The target is an Lcl C-terminal domain-containing protein from Nitrosomonadales, possibly a single domain of it: MQNENDNSQPQEGTSAEQPTARFIISEDGAEVTDNTTGLIWRRCPEGMTASIHGCIGVPGLYNLEEALQQAAKVARSTGKPWRLPKVDELQSIVDPTRRDPSIDTDIFPGTPGAPFFTSSPDGALIWYVSFYIGKVFSEYSAIPNHVRLVRSS

The starting design is a 90-residue minibinder: MTFKEQVEELLESAKEGYKESTYEDLAEVLEQFEQILKDNEDDDSEDVSLLSDFFNYSKSLFDTLAEGNREVVEAILKRIINTLEYVLDN

This is the structural model for those sequences.
Amino acid sequence: MQNENDNSQPQEGTSAEQPTARFIISEDGAEVTDNTTGLIWRRCPEGMTASIHGCIGVPGLYNLEEALQQAAKVARSTGKPWRLPKVDELQSIVDPTRRDPSIDTDIFPGTPGAPFFTSSPDGALIWYVSFYIGKVFSEYSAIPNHVRLVRSS
Amino acid sequence: MTFKEQVEELLESAKEGYKESTYEDLAEVLEQFEQILKDNEDDDSEDVSLLSDFFNYSKSLFDTLAEGNREVVEAILKRIINTLEYVLDN
Repeated sequence: MQNENDNSQPQEGTSAEQPTARFIISEDGAEVTDNTTGLIWRRCPEGMTASIHGCIGVPGLYNLEEALQQAAKVARSTGKPWRLPKVDELQSIVDPTRRDPSIDTDIFPGTPGAPFFTSSPDGALIWYVSFYIGKVFSEYSAIPNHVRLVRSS
Repeated sequence: MTFKEQVEELLESAKEGYKESTYEDLAEVLEQFEQILKDNEDDDSEDVSLLSDFFNYSKSLFDTLAEGNREVVEAILKRIINTLEYVLDN
């Protein structure tokens, strides 16, 4: 009937003692909300299939044109504004306490320790993040890389 | 020769190969890299493990993309240099 806030549960401070975790995995396991940045990530690298149990399959390798086409395809099929991340956005999910891969694999399973594209140019080059070591480098887009898509909330 | 000293020599070889970035330059660097990993295959350190995975990925790119494509060769050598420098500095 009436359980207003002033009659809160006898367990003291339960709501106040459970701060929001940085990463929230969606109920279907497909998306990760990063409460620190307000960004929402596709949980699995492109080419894999998300489930509540993680990521299935093999992460795809894309040249830059294919990476952009994949982002557009996913955006159309989901109705959400998925895109390649900017370099600072992709850096934000690097875990510098880990290597090969330099990322929390409980949150982002199936992530290879390997380069991932960003949308950020460095002159004629493009920035990528190497998840072997969690560092950014730039190179010509001559070599296919992996892709993780992001959107703003 | 210690593993780190072997990696230092490999880094020097990769930098020298990077100057011309021919297919053969990269092939020679990868042969040296593979031999160092074979010589240290019983070492379970994180550095050996990381470089083993990195070698396998680099070799796969070499085998599939590098022939006739100097830009790919140059990029693989640069990635090798960057990764070896990280390992030596950390």

Binder helices 3 and 4 lie across target strands bearing P115, K135, F137 and E139, and reach loops bearing R99, D100, Y132 and I143. All structures and outcomes here are computed rather than measured, and real binding may differ. Each step changes the template, meaning the best design so far.

## Step 1: Y86E/N90S

Binder Y86 rests against target R99, I133 and K135, while N90 has no stable contact. The predicted effect of Y86E/N90S is higher affinity, making it the template. The pose shifts: E86 hydrogen-bonds to target S130 and the I133 backbone, S90 meets I133, and binder D53 leaves the like-charged target D100. Any of these could contribute.

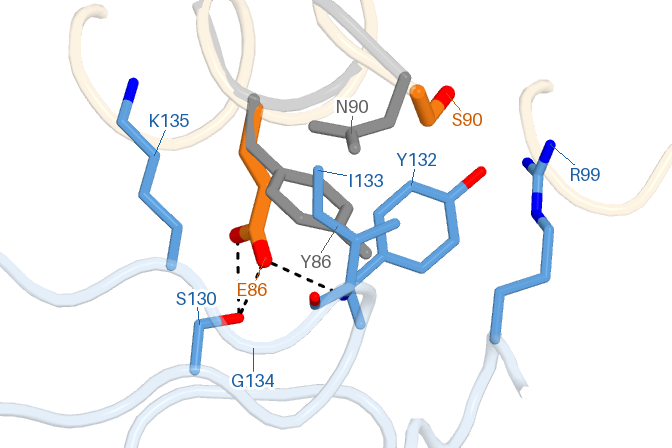
Y86E/N90S near target S130, I133 and K135, with the old binder overlaid on the new pose (old side chains gray, new orange, target blue). Dashes in these pictures mark polar contacts in a single prediction; the text goes by what most predictions agree on, which may be fewer bonds.

## Step 2: Y57I/D89H

Binder Y57 touches target L61 and hydrogen-bonds to the P144 backbone; D89 forms a salt bridge with target K135. With Y57I/D89H, the binder is expected to bind much less strongly. I57 has no lasting contact, and H89 only grazes target I133 and K135. Both lost polar links may matter.

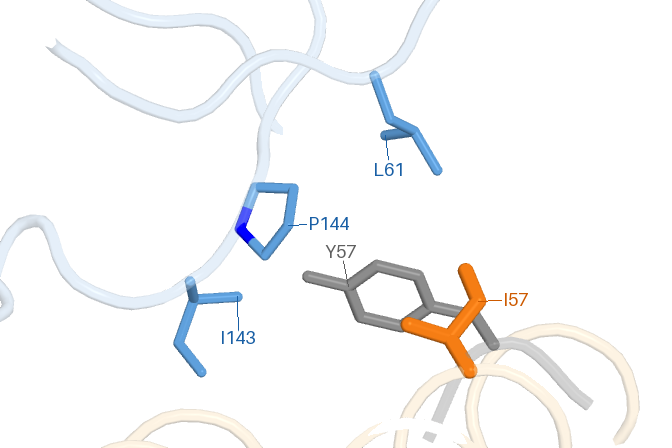
Y57I beside target L61, I143 and P144.

## Step 3: Y57E/R79W

Binder Y57 meets target L61 and P144. Binder R79 lies against target P115, F137 and I143, pairs with E139 and hydrogen-bonds to N145. According to the prediction, Y57E/R79W binds far worse than the template. E57 only brushes target L61, while W79 keeps I143 and a backbone hydrogen bond to E139. Losing the polar links of both side chains is a likely cost.

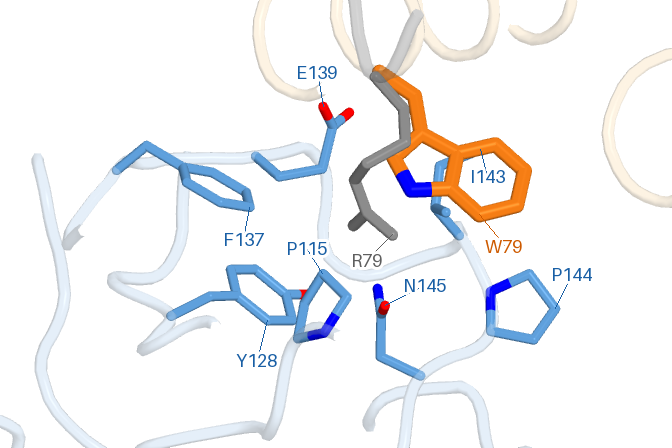
R79W among target P115, E139, I143 and N145.

## Step 4: L50Y

Binder L50 leans on target Y132. Once L50Y is made, the modelled binder holds more tightly, and this becomes the template. Y50 keeps the same partner, perhaps fitting better ring against ring. Hydrogen bonds also appear from the binder's E46 backbone to target Y132, and from binder N82 to target Y128 and the S138 backbone.

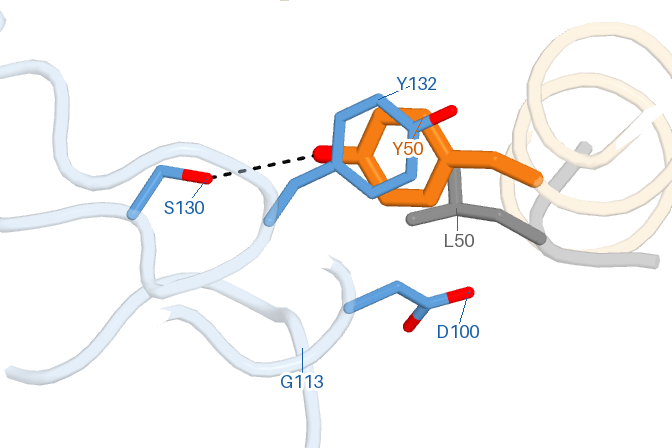
L50Y near target D100, G113 and Y132.

## Step 5: E71G/A75V

Binder E71 grazes target A142, and A75 sits against target I143. E71G/A75V lowers predicted affinity. G71 has no stable partner, V75 adds target E139 and A142, and binder N82 loses its bond to Y128. Valine may crowd the interface, or glycine may weaken the helix.

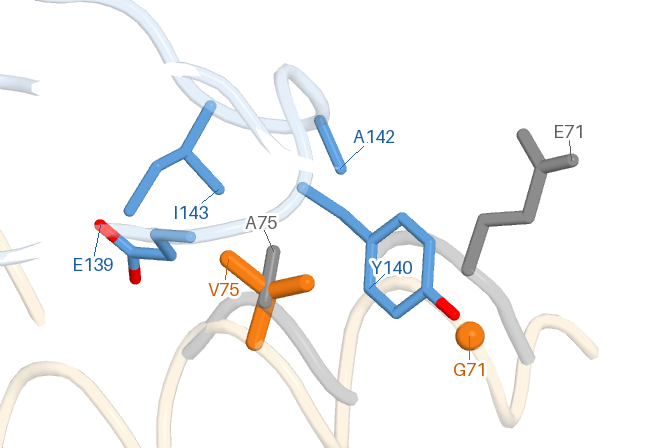
E71G/A75V by target E139, A142 and I143.

## Step 6: R79T

Binder R79 contacts target P115 and I143 while bonding to E139 and N145. Given R79T, the binder is expected to bind less strongly. T79 hydrogen-bonds to E139 but loses the salt bridge and the other partners, suggesting that threonine is too short to span this patch.

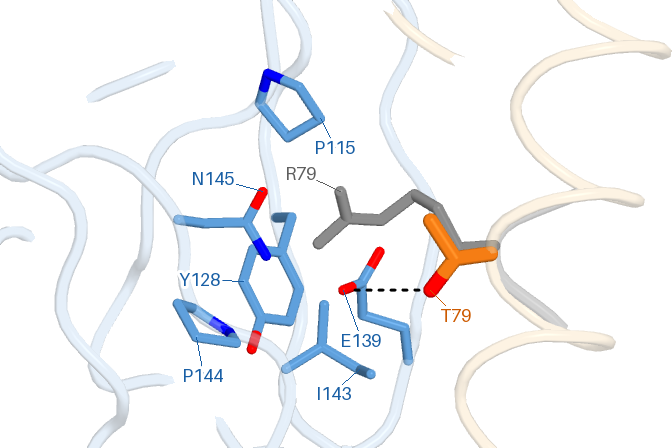
R79T among target P115, E139, I143 and N145.

## Step 7: R79F/N82I

Binder R79 links target E139 and N145; binder N82 touches target F137 and hydrogen-bonds to Y128 and the S138 backbone. In the prediction, R79F/N82I binds about as well as the template, which stays. F79 spreads over target P115, Y128, F137, E139, I143 and N145, while I82 keeps only F137. Broader packing may offset the missing polar bonds.

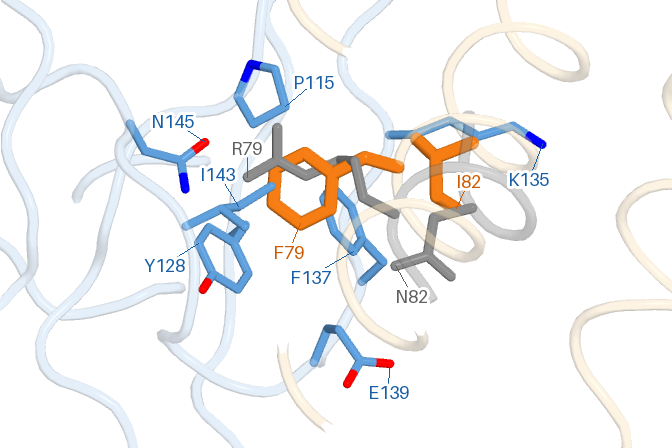
R79F/N82I with target P115, Y128, F137 and E139.

## Step 8: V72I/D89E

Binder V72 skims target A142 and I143, and D89 pairs with target K135. With V72I/D89E in place, computed binding is much as before, and the template stands. I72 settles against A142 and E89 retains the salt bridge, so these conservative changes seem to preserve the same roles.

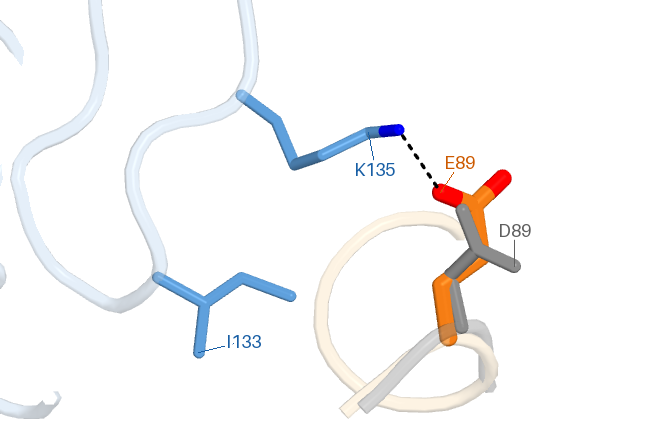
D89E beside target I133 and K135.

## Step 9: V72M/E86Q

Binder V72 lightly meets target A142 and I143. Binder E86 bonds to target S130 and the I133 backbone, and lies against Y132, K135 and F137. V72M/E86Q reduces predicted affinity. M72 remains peripheral, while Q86 keeps only S130 and K135. The acid may suit this site better than the amide, though that change is not isolated.

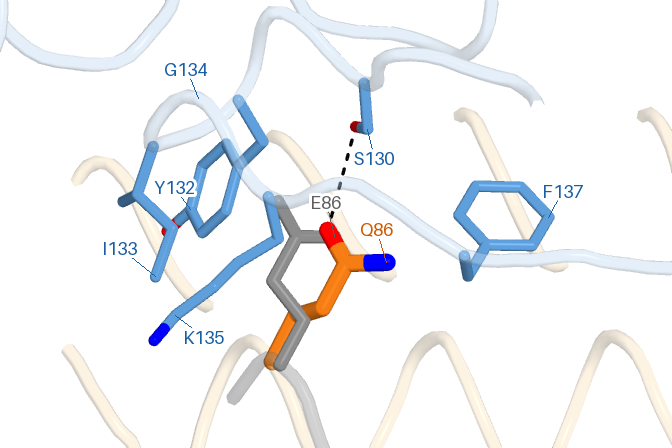
E86Q near target S130, I133 and K135.

## Step 10: Y50T/S90D

Binder Y50 and S90 touch target Y132 and I133, respectively. Changed by Y50T/S90D, the binder is predicted to bind far less strongly. T50 still meets Y132 and gains a hydrogen bond to target D100, but D90 loses I133. The backbone bonds from binder E46 and D47 to Y132 also vanish, suggesting a poorer hold on that loop.

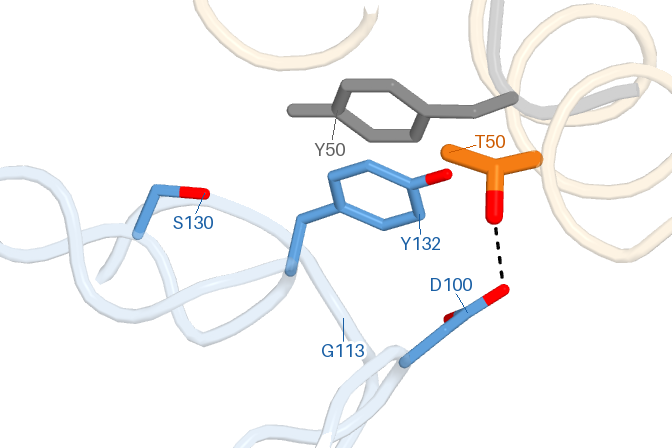
Y50T beside target D100 and Y132.

## Step 11: N82F

Binder N82 touches target F137 and bonds to Y128 and the S138 backbone. The prediction puts N82F about level with the template, so it is not kept. F82 lies against target S130, K135 and F137, and binder K78 picks up the S138 backbone, plausibly compensating for asparagine's lost bonds.

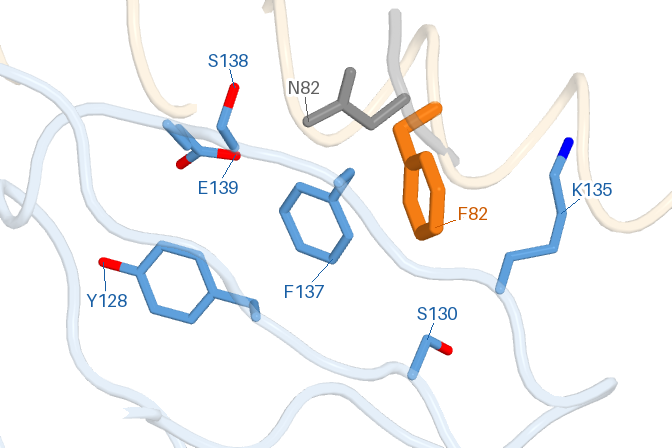
N82F among target Y128, S130, K135 and F137.

## Step 12: A75Y

Binder A75 nestles against target I143. Once A75Y is introduced, modelled binding is much looser. Y75 meets target Y140 and A142 instead, while binder N82 loses Y128 and binder E86 loses F137. The large ring probably keeps helix 4 from seating closely.

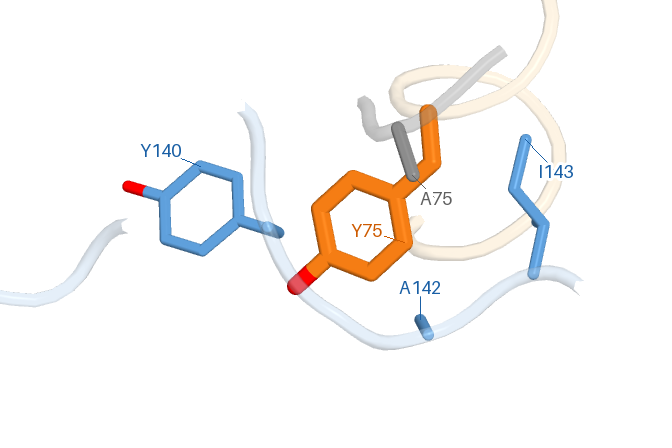
A75Y next to target Y140, A142 and I143.

## Step 13: E46F/E86M

Binder E46 pairs with target R99 near the like-charged D100, and its backbone bonds to Y132. Binder E86 bonds to target S130 and the I133 backbone. The computed effect of E46F/E86M is lower affinity. F46 rests on R99 and D100, and M86 on Y132, I133 and K135. Nonpolar contact apparently does not replace the polar bonds.

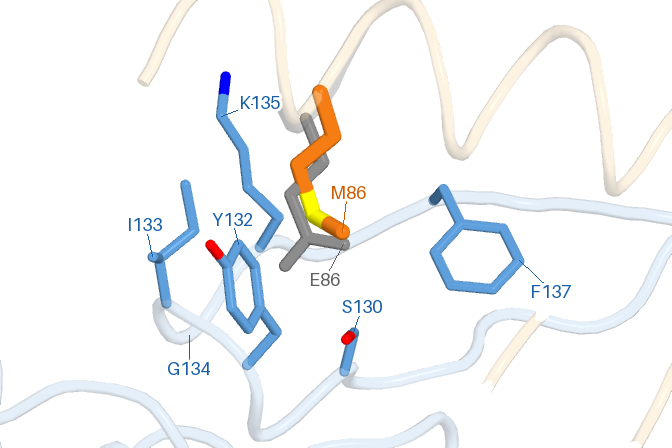
E86M near target S130, Y132, I133 and K135.

## Step 14: Y57F/E86Y

Binder Y57 touches target L61 and bonds to the P144 backbone, while binder E86 engages target S130 and I133. If Y57F/E86Y is applied, binding is expected to be far weaker. The binder cannot be placed reliably, so no contacts explain the result.

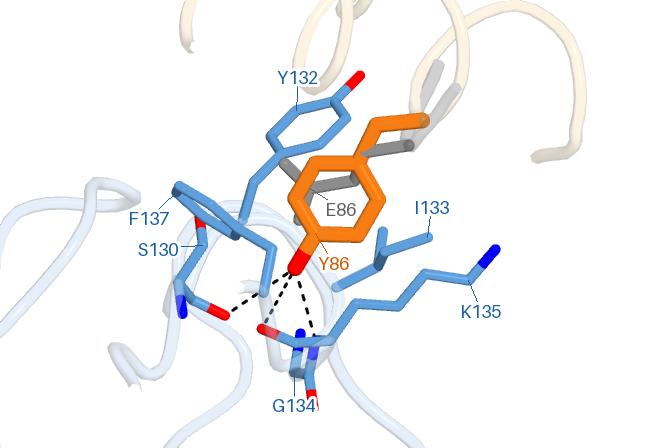
E86Y with target S130, I133 and K135.

## Step 15: Y57F/E74K

Binder Y57 has those same links to target L61 and P144, and E74 just reaches target Y140. According to the prediction, Y57F/E74K binds better than the template, and so replaces it. F57 moves onto target I143, binder K74, A75 and K78 all meet Y140, and binder R79 adds Y128. Closer packing around this target loop may explain the gain, though neither change is isolated. Since F57 is tolerated here, E86Y is the likelier cause in step 14.

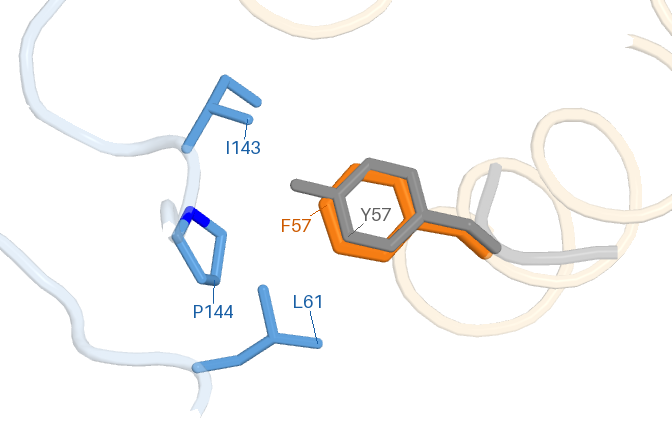
Y57F beside target L61, I143 and P144.

## Step 16: E46R

Binder E46 pairs with target R99, sits near D100 and bonds through its backbone to Y132. After E46R, predicted binding is essentially as before, and the template remains. R46 keeps the backbone bond and pairs with D100, while binder D47 loses its bridge to R99. The exchange of charge partners appears roughly even.

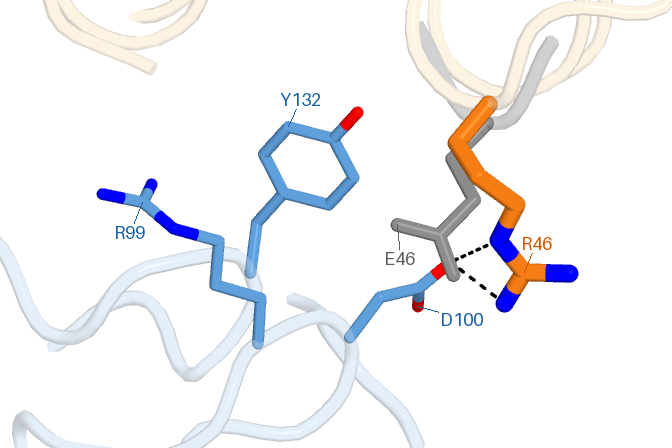
E46R near target R99, D100 and Y132.

## Step 17: E46A/R79E

Binder E46 and R79 form salt bridges with target R99 and E139, and R79 also reaches P115, Y128, I143 and N145. E46A/R79E sharply lowers predicted affinity. A46 keeps only its backbone bond to target Y132. E79 makes a backbone bond to E139 but puts a negative charge beside it and loses the other partners. Repulsion and lost contacts probably both contribute.

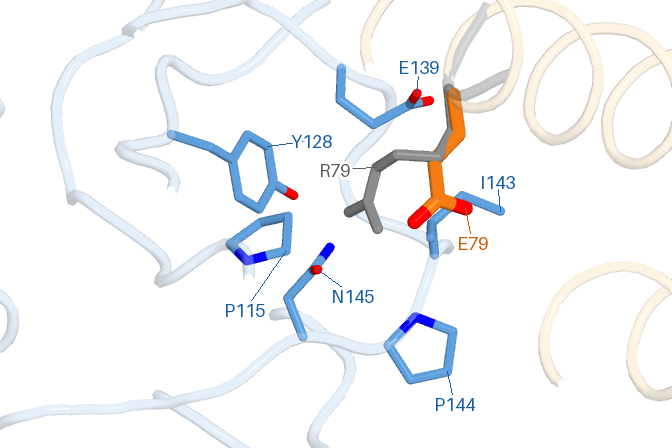
R79E among target Y128, E139, I143 and N145.

## The resulting design

The best design carries L50Y/Y57F/E74K/Y86E/N90S: MTFKEQVEELLESAKEGYKESTYEDLAEVLEQFEQILKDNEDDDSEDVSYLSDFFNFSKSLFDTLAEGNREVVKAILKRIINTLEEVLDS

It is predicted to bind far better than the start, with a confidently modelled interface.

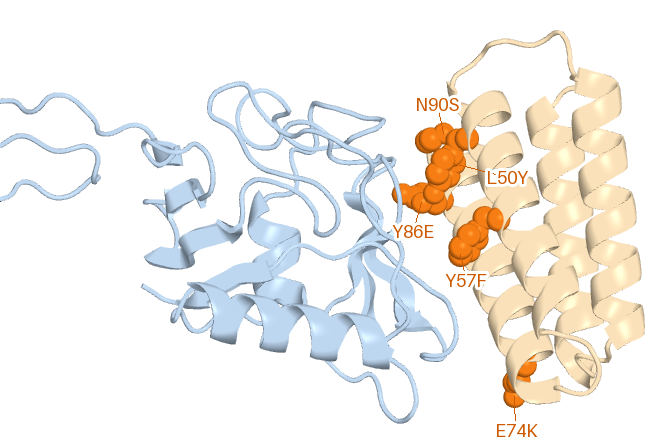
The final complex, with the target pale blue, the binder pale orange and side chains that differ from the start as orange spheres.

On binder helix 4, the predictions favor arginine at 79, long enough to lie across target P115, Y128 and I143 while bonding to E139 and N145. Phenylalanine there holds level when paired with I82. They also favor a small residue at 75 against target I143, and glutamate at 86 to bond with target S130 and the I133 backbone. Position 82 accepts either asparagine's hydrogen bonds or phenylalanine's packing.

On helix 3, they favor tyrosine at 50 against target Y132, while position 46 accepts either charge. Binder F57 on target I143, K74 on Y140 and S90 on I133 complete the favored set, though their support, like that for E86, comes only from paired changes.

The predictions argue against a bulky ring at binder position 75 and a short side chain at 79. Paired changes also advise caution with an acid at 79, with replacing E86, and with giving up the aromatic ring at 50 or 57.